# Mutating a minibinder against abasic site processing protein

The target is the abasic site processing protein from Lactobacillales.

Target sequence: MCGRFMFEPKKNPEINRIYELATDNGYQPKTGEVFPSDQTALVIPGEEQVKVVAMKWGFPGFKPGQLIINARSETVKEKKMFASSFKARRCVYPTSGFFEWSQDKEKYWFNYGEAPEPLYIGGFYNVFQGTLQSILLTTAPNQSVATIHNRMPLILKKDQIKPWLNNDEFANQFLTAAMPTLSSRSV

Starting binder sequence: QPDMSGYSPADAEVYREHVAEGRKVPLLSDDMVPPEDEIDNPAAKPEDSPEAVRRAWRRLYGRDP

Predicted starting complex, target first:
């Protein structure tokens, strides 16, 4: 499961601009290491431009007190708990990169390598007992991830954000898109 | 120690680090949720409408998104 990422405004000008868009509108997204249950920065649809907000990461589980933190892109449209949220309320997680663990319990850092490009992850959100909550999409790993972990985040390039948010046909087709090659290192 | 039964070794590390940071909420991925069972958790029932979203937004932030 993808259960940790970085959001570091101080280390990336593009991430800092996203952070400022949230804080200028009164949102206080978690910075640095972002854990499940944190208020994370999210990109959502706006009228002419996208908006940046903050929401709790995780859907309520099937027992009280649980959080479901990932949804599989392969079945998201078939699961009752996800299908309507995915159709109506897509979002994007802006990140500096993410962590995954191997079956040998080794921790790996993933990003685009030397390019300081933000790593955008697809997701969706809903309301549960008056609380806004989000969930992160995962997909099958490509060769750059598969040697380490059996899942990877559903990753968007910057120019795919607006179609993902606003175009249902694009979003449906994107669920099976090929993922970019990532760099990794043990940490 | 938290209960790690049903976790893969990699997923257990995610949850173990989450608990080590003082966060005691059990974490699930999609594949750990029964595919055909109804969720018997009232908190997991979404308020699945544009009006409910606007109401939640106003309650939490005092404005529309």
């Amino acid at each position: 499961m993808c259960g940790r990422f970085m959001f570091e405004p101080k280390k990336n000008p593009e991430i800092n601009r996203i952070y400022e868009l949230a804080t200028d509108n009164g949102y206080q997204p978690k910075t640095g290491e972002v854990f499940p249950s944190d208020q994370t920065a999210l990109v959502i649809p706006g009228e002419e431009q996208v908006k940046v907000v903050a929401m709790k990461w995780g859907f309520p589980g099937f027992k009280p007190g649980q959080l479901i933190i990932n949804a599989r892109s392969e079945t998201v449209k078939e699961k009752k708990m996800f299908a309507s949220s995915f159709k109506a309320r897509r979002c994007v997680y802006p990140t500096s990169g993410f962590f995954e663990w191997s079956q040998d319990k080794e921790k790996y850092w993933f990003n685009y390598g030397e390019a300081p490009e933000p790593l955008y992850i697809g997701g969706f959100y809903n309301v549960f007992q008056g609380t806004l909550q989000s969930i992160l999409l995962t997909t099958a790993p490509n060769q750059s991830v598969a040697t380490i972990h059996n899942r990877m985040p559903l990753i968007l390039k910057k120019d795919q954000i607006k179609p993902w948010l606003n175009n249902d046909e694009f979003a449906n087709q994107f669920l099976t898109a090929a993922m970019p090659t990532l760099s990794s290192r043990s940490v | 120690q938290p209960d790690m039964s049903g976790y893969s070794p990699a997923d257990a590390e995610v949850y173990r680090e989450h608990v080590a940071e003082g966060r005691k909420v059990p974490l699930l991925s999609d594949d750990m949720v029964p595919p055909e069972d109804e969720i018997d958790n009232p908190a997991a029932k979404p308020e699945d409408s544009p009006e409910a979203v606007r109401r939640a937004w106003r309650r939490l932030y005092g404005r529309d998104p």

All structures and outcomes here come from computational prediction, not from an assay.

## S8T/N41Q/L60V

For the binder carrying S8T/N41Q/L60V, predicted association is disfavored relative to the starting parent sequence. Binder loop residue N41 hydrogen-bonds to the target's G61 backbone and lies against F62, K63 and P64, whereas Q41 only grazes F62. In helix 2, the shorter V60 loses target L132, while loop position 8 stays peripheral. Either loss could outweigh a new salt bridge from binder E36 to target K80. The mutations are dropped.

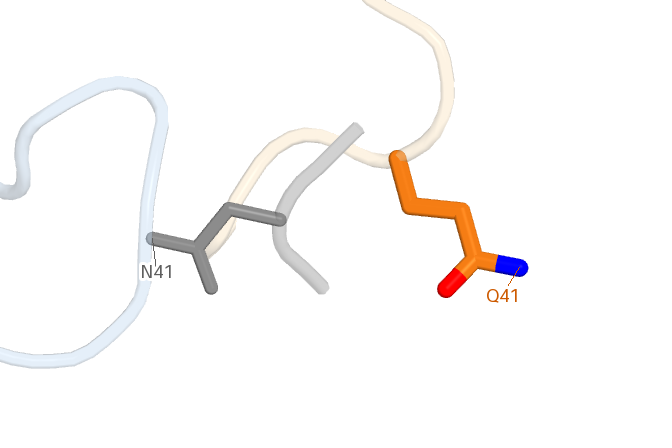
N41Q, with the old binder laid onto the new pose, the old side chain gray and the new one orange; target residues, blue in other close-ups, are too distant to appear. These views use one predicted model apiece and draw its polar contacts as dashes; the discussion ignores those that don't recur across predictions.

## S29W

The S29W variant probably binds about as well as the parent sequence, by prediction. Loop serine 29 scarcely reaches the target, while tryptophan hydrogen-bonds to the target's M1 backbone and meets I69 and N70. Binder D11 and V14 lose their packing against M1, so the changes may cancel. S29 stays.

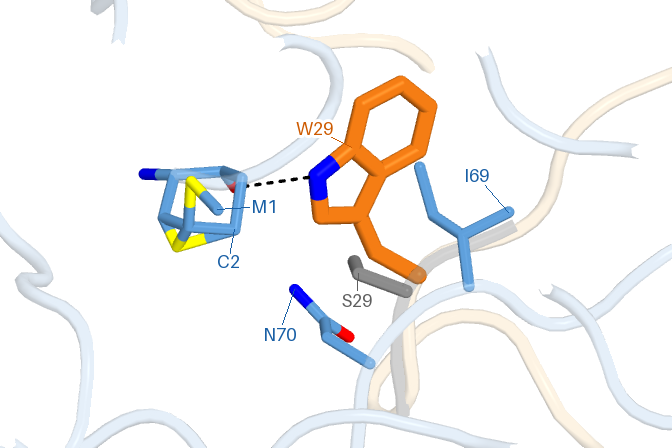
S29W with target M1, C2, I69 and N70.

## E21D/D30F/D48R

It would seem that E21D/D30F/D48R leaves predicted affinity far lower. In the parent sequence, E21 in helix 1 rests on target F35, and loop residues D30 and D48 form salt bridges with target K79 and R89, respectively. The mutant cannot be placed reliably. Putting arginine beside R89 is a plausible cause, but no mutation is isolated, and none is kept.

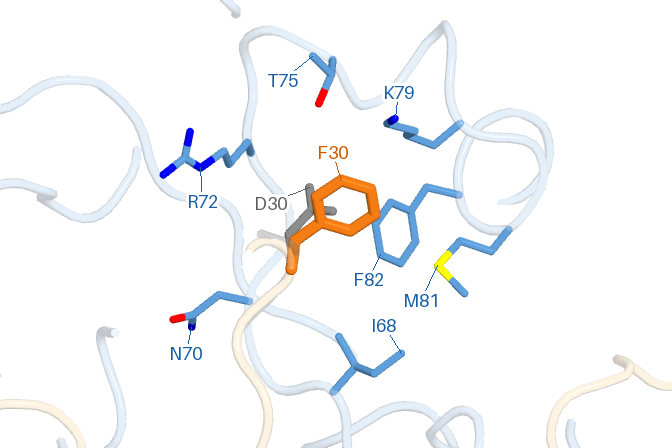
D30F with target N70, R72, K79 and F82.

## V25Y

With V25Y, modelled association is on par with the parent sequence. This binder loop position keeps target L67 and exchanges Q66 for G65, suggesting that the ring shifts contact more than it adds any. The parent sequence is unchanged.

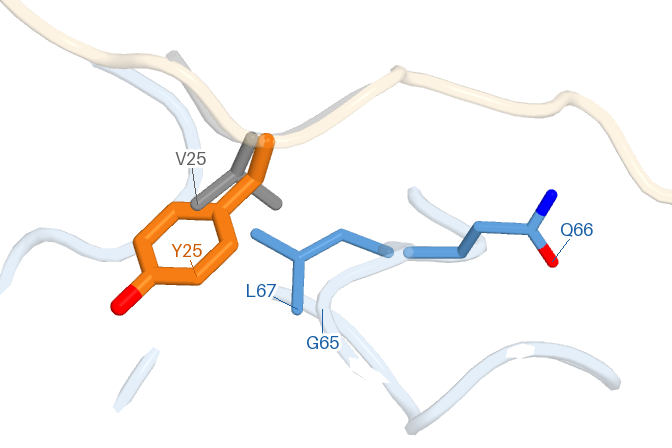
V25Y with target G65, Q66 and L67.

## D30Q

The D30Q variant is expected to bind about equally well. Glutamine in this loop gives up the salt bridge to target K79 and the backbone bond to N70, but keeps R72 and F82 and hydrogen-bonds to T75. The negative charge therefore appears dispensable when a polar side chain replaces it. D30 is retained.

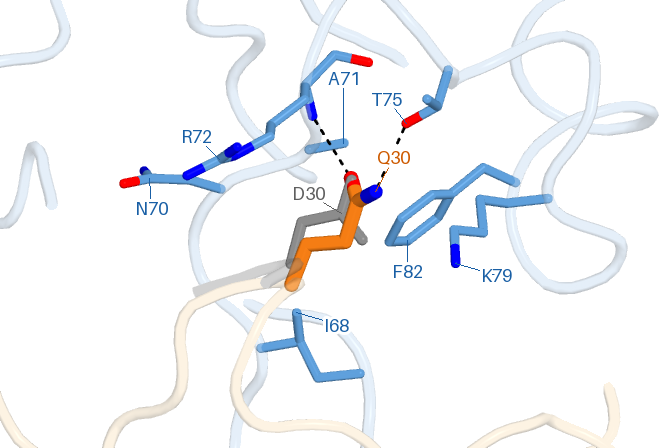
D30Q with target N70, R72, T75, K79 and F82.

## E21W

E21W appears to leave computed affinity much lower. The glutamate in helix 1 lies against target F35, which might seem to suit an aromatic partner, yet the mutant yields no trustworthy complex. Tryptophan may be too bulky here, though there are no new contacts to confirm this. E21 stays.

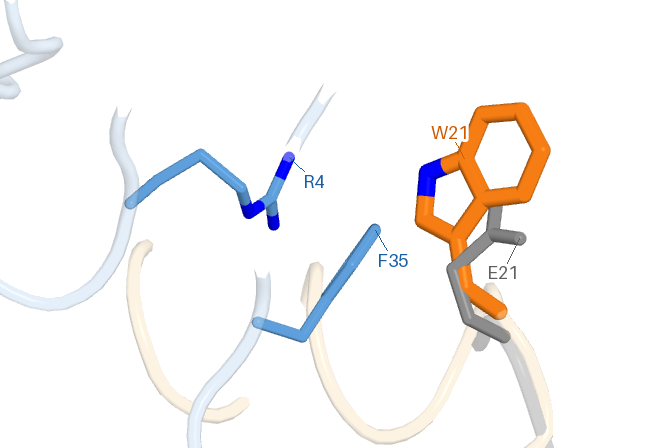
E21W with target R4 and F35.

## E47D

For the binder carrying E47D, predicted association matches the parent sequence. The shorter loop residue loses its packing against target V127 and its hydrogen bond to G130, but retains backbone pairing with V127. That pairing, which does not require a long side chain, may be what matters. The mutation is not adopted.

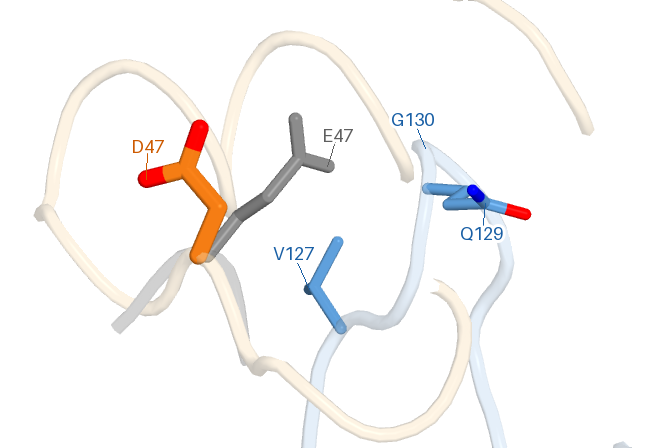
E47D with target V127, Q129 and G130.

## R23Y

The R23Y variant probably binds worse, according to the prediction. Binder loop residue R23 touches target F35, hydrogen-bonds to S37 and forms a salt bridge with D38. Tyrosine keeps only F35, and helix 1 loses some packing as well. Arginine's polar contacts seem worth its proximity to the positively charged target K30, and R23 stays.

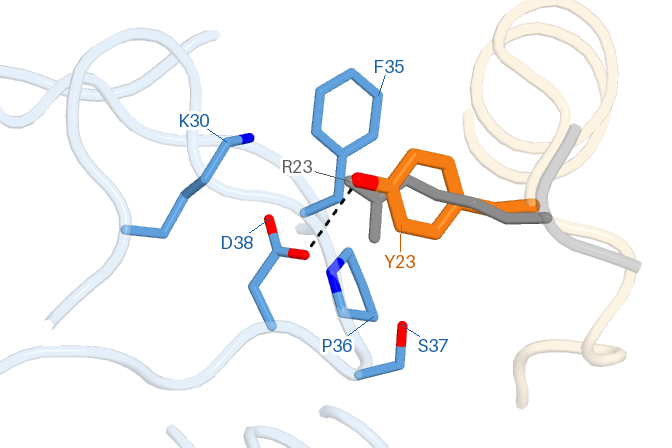
R23Y with target K30, F35, S37 and D38.

## V33Q

It would seem that V33Q lowers predicted affinity. The loop valine sits in a hydrophobic patch formed by target F62, I68 and M81, while glutamine finds no lasting contact. A polar amide is probably a poor match for that surface, and the mutation is discarded.

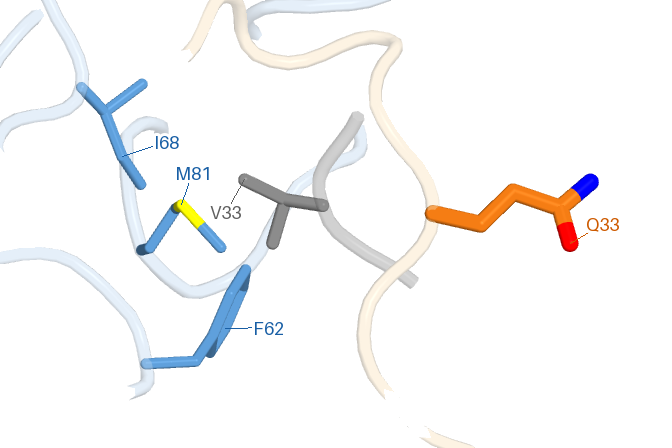
V33Q with target F62, I68 and M81.

## L27T/D48I/A56E

With L27T/D48I/A56E, modelled association is strongly disfavored. In the parent sequence, strand residue L27 contacts target P36 and I69, loop residue D48 bonds to target S84, N126 and R89, and A56 in helix 2 faces target V127 and G130. Each mutation changes the polarity of its site, and no dependable bound structure emerges. D48 is again replaced in a large loss, but its share is unresolved. The parent sequence stands.

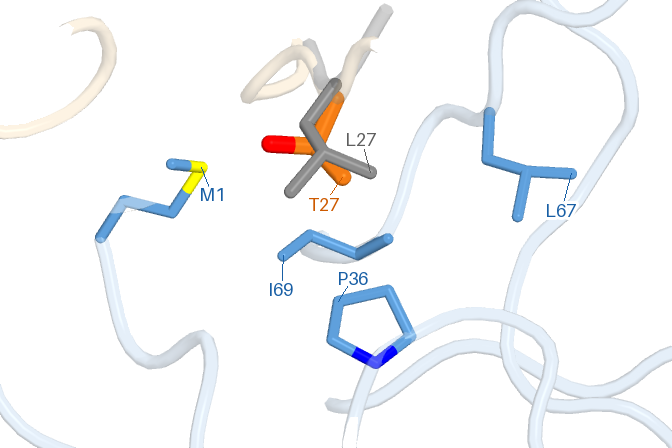
L27T with target M1, P36, L67 and I69.

## H18Y

The H18Y variant is predicted to bind better. Histidine in helix 1 contacts only target P36. Tyrosine also reaches F35 and hydrogen-bonds to S37 and the P36 backbone. Its longer reach and hydroxyl appear to suit a site where nonpolar rings lie beside polar groups. This mutant becomes the parent sequence.

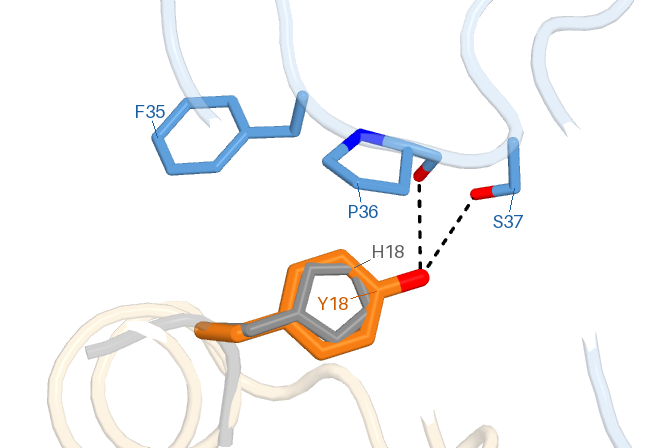
H18Y with target F35, P36 and S37.

## V14L

V14L seems to leave predicted affinity where it was. Leucine in helix 1 keeps target M1 and W101 and adds G3, while binder S29 loses M1. The site apparently accepts either aliphatic side chain, and V14 is kept.

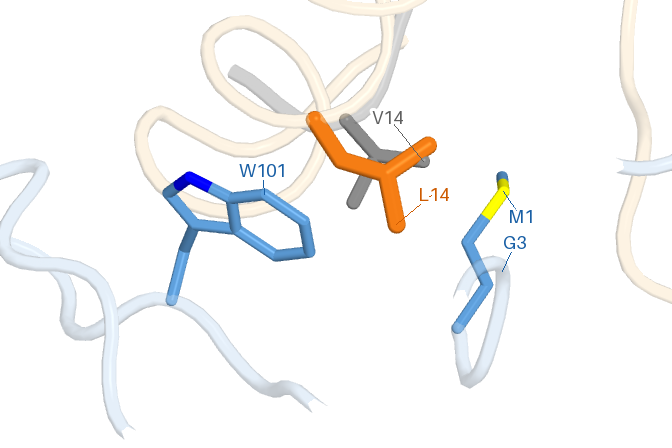
V14L with target M1, G3 and W101.

## V25Y/I39W/W57F

For the binder carrying V25Y/I39W/W57F, computed association is favored over the parent sequence. Loop residue I39 touches only target F62, whereas W39 spreads across G61, F62, I68 and M81. In helix 2, F57 loses target I44 and the hydrogen bond to Y27, but still nestles among Y27, V53, M55 and L132. Binder Y25 meets target S37 and L67.

Fuller coverage of the hydrophobic patch by W39 is a reasonable explanation, especially as V25Y alone is neutral on the earlier parent sequence, but I39W is not tested separately. All three mutations carry forward.

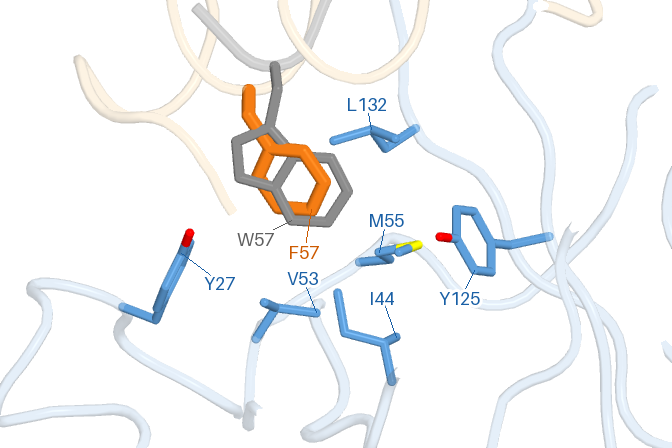
W57F with target Y27, I44, V53, M55, Y125 and L132.

## S29Y/P34V/Y61P

The S29Y/P34V/Y61P variant is expected to bind worse. Loop positions 29 and 34 keep their contacts with target M1 and F62, respectively. Y61 in helix 2 leans on target Y27 and hydrogen-bonds to Q39 and the A54 backbone, while proline merely skims N25, G26 and Y27. Those losses and proline's tendency to disrupt helices make Y61P the likeliest cause, though it is not isolated. The set is dropped.

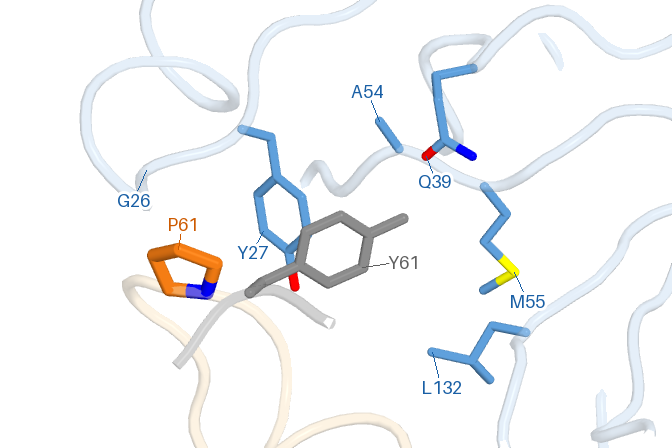
Y61P with target G26, Y27, Q39 and A54.

## P26R

It would seem that P26R raises predicted affinity. This strand position keeps its backbone pairing with target L67, loses contact with Q66 and gains a backbone hydrogen bond with G65. Unlike proline, arginine has a backbone NH to donate, so the gain may owe more to removing proline than to adding charge. Elsewhere, binder Y25 reaches target K56 and G65, and binder D30 gains a salt bridge with target R72. P26R joins the parent sequence.

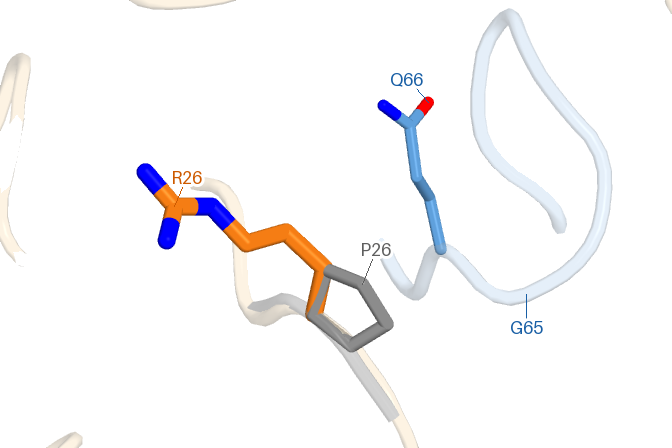
P26R with target G65 and Q66.

## N41V/A44W/P65W

With the loop mutations N41V/A44W/P65W, modelled association is disfavored relative to the parent sequence. Binder V41 loses target F62 and the hydrogen bond to G61. Binder W44 trades target P60 for M81 and F128, and binder W65 loses the backbone bond to target K51. Binder W39 and D48 also lose contacts with target I68 and N126, respectively, so the cost may be spread over several sites. None of the mutations is kept.

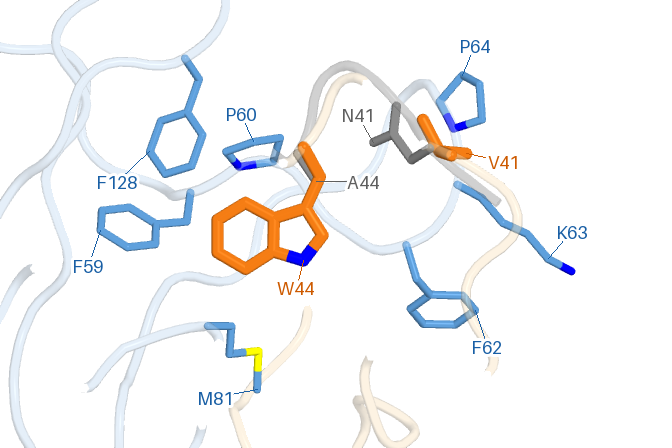
N41V and A44W with target P60, F62, K63, P64, M81 and F128.

## H18Y/V25Y/P26R/I39W/W57F

The best design combines these mutations. It is predicted to bind far better than the starting binder, with a confidently modelled interface.

Final binder sequence: QPDMSGYSPADAEVYREYVAEGRKYRLLSDDMVPPEDEWDNPAAKPEDSPEAVRRAFRRLYGRDP

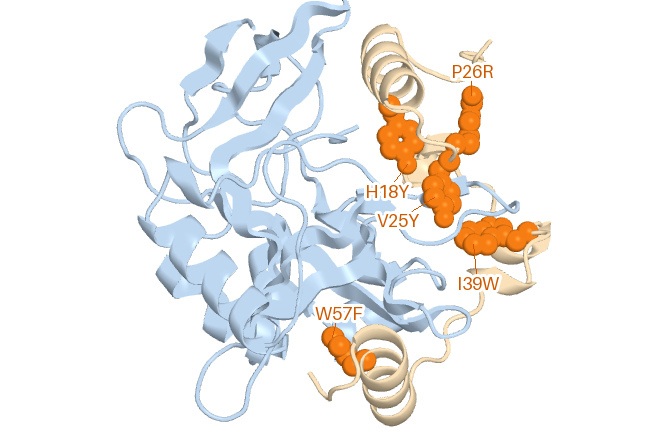
The final complex, with the target pale blue, the binder pale orange and the side chains that differ from the start as orange spheres.

## What the predictions favor

At the target's F35–D38 segment, the predictions favor packing combined with polar contacts, supplied by binder Y18 and R23, with E21 retained beside F35. Along target G65–I69, they favor backbone pairing through binder positions 26 and 28, apparently helped by a free NH at 26.

The hydrophobic patch of target F62, I68 and M81 suits a nonpolar residue at binder 33 and probably a large aromatic at 39. The surface around target Y27 accommodates aromatics at binder 57 and 61. Binder N41 and D48 appear worth keeping for their polar bonds. The evidence for 39, 41, 48, 57 and 61 comes only from combined mutations.

Binder positions 14, 25, 29, 30 and 47 tolerate the single mutations tried without predicted gain, so an added contact does not guarantee improvement. The predictions argue against tryptophan at 21, tyrosine at 23 and glutamine at 33, and, less certainly, against proline at 61 or losing the aspartate at 48.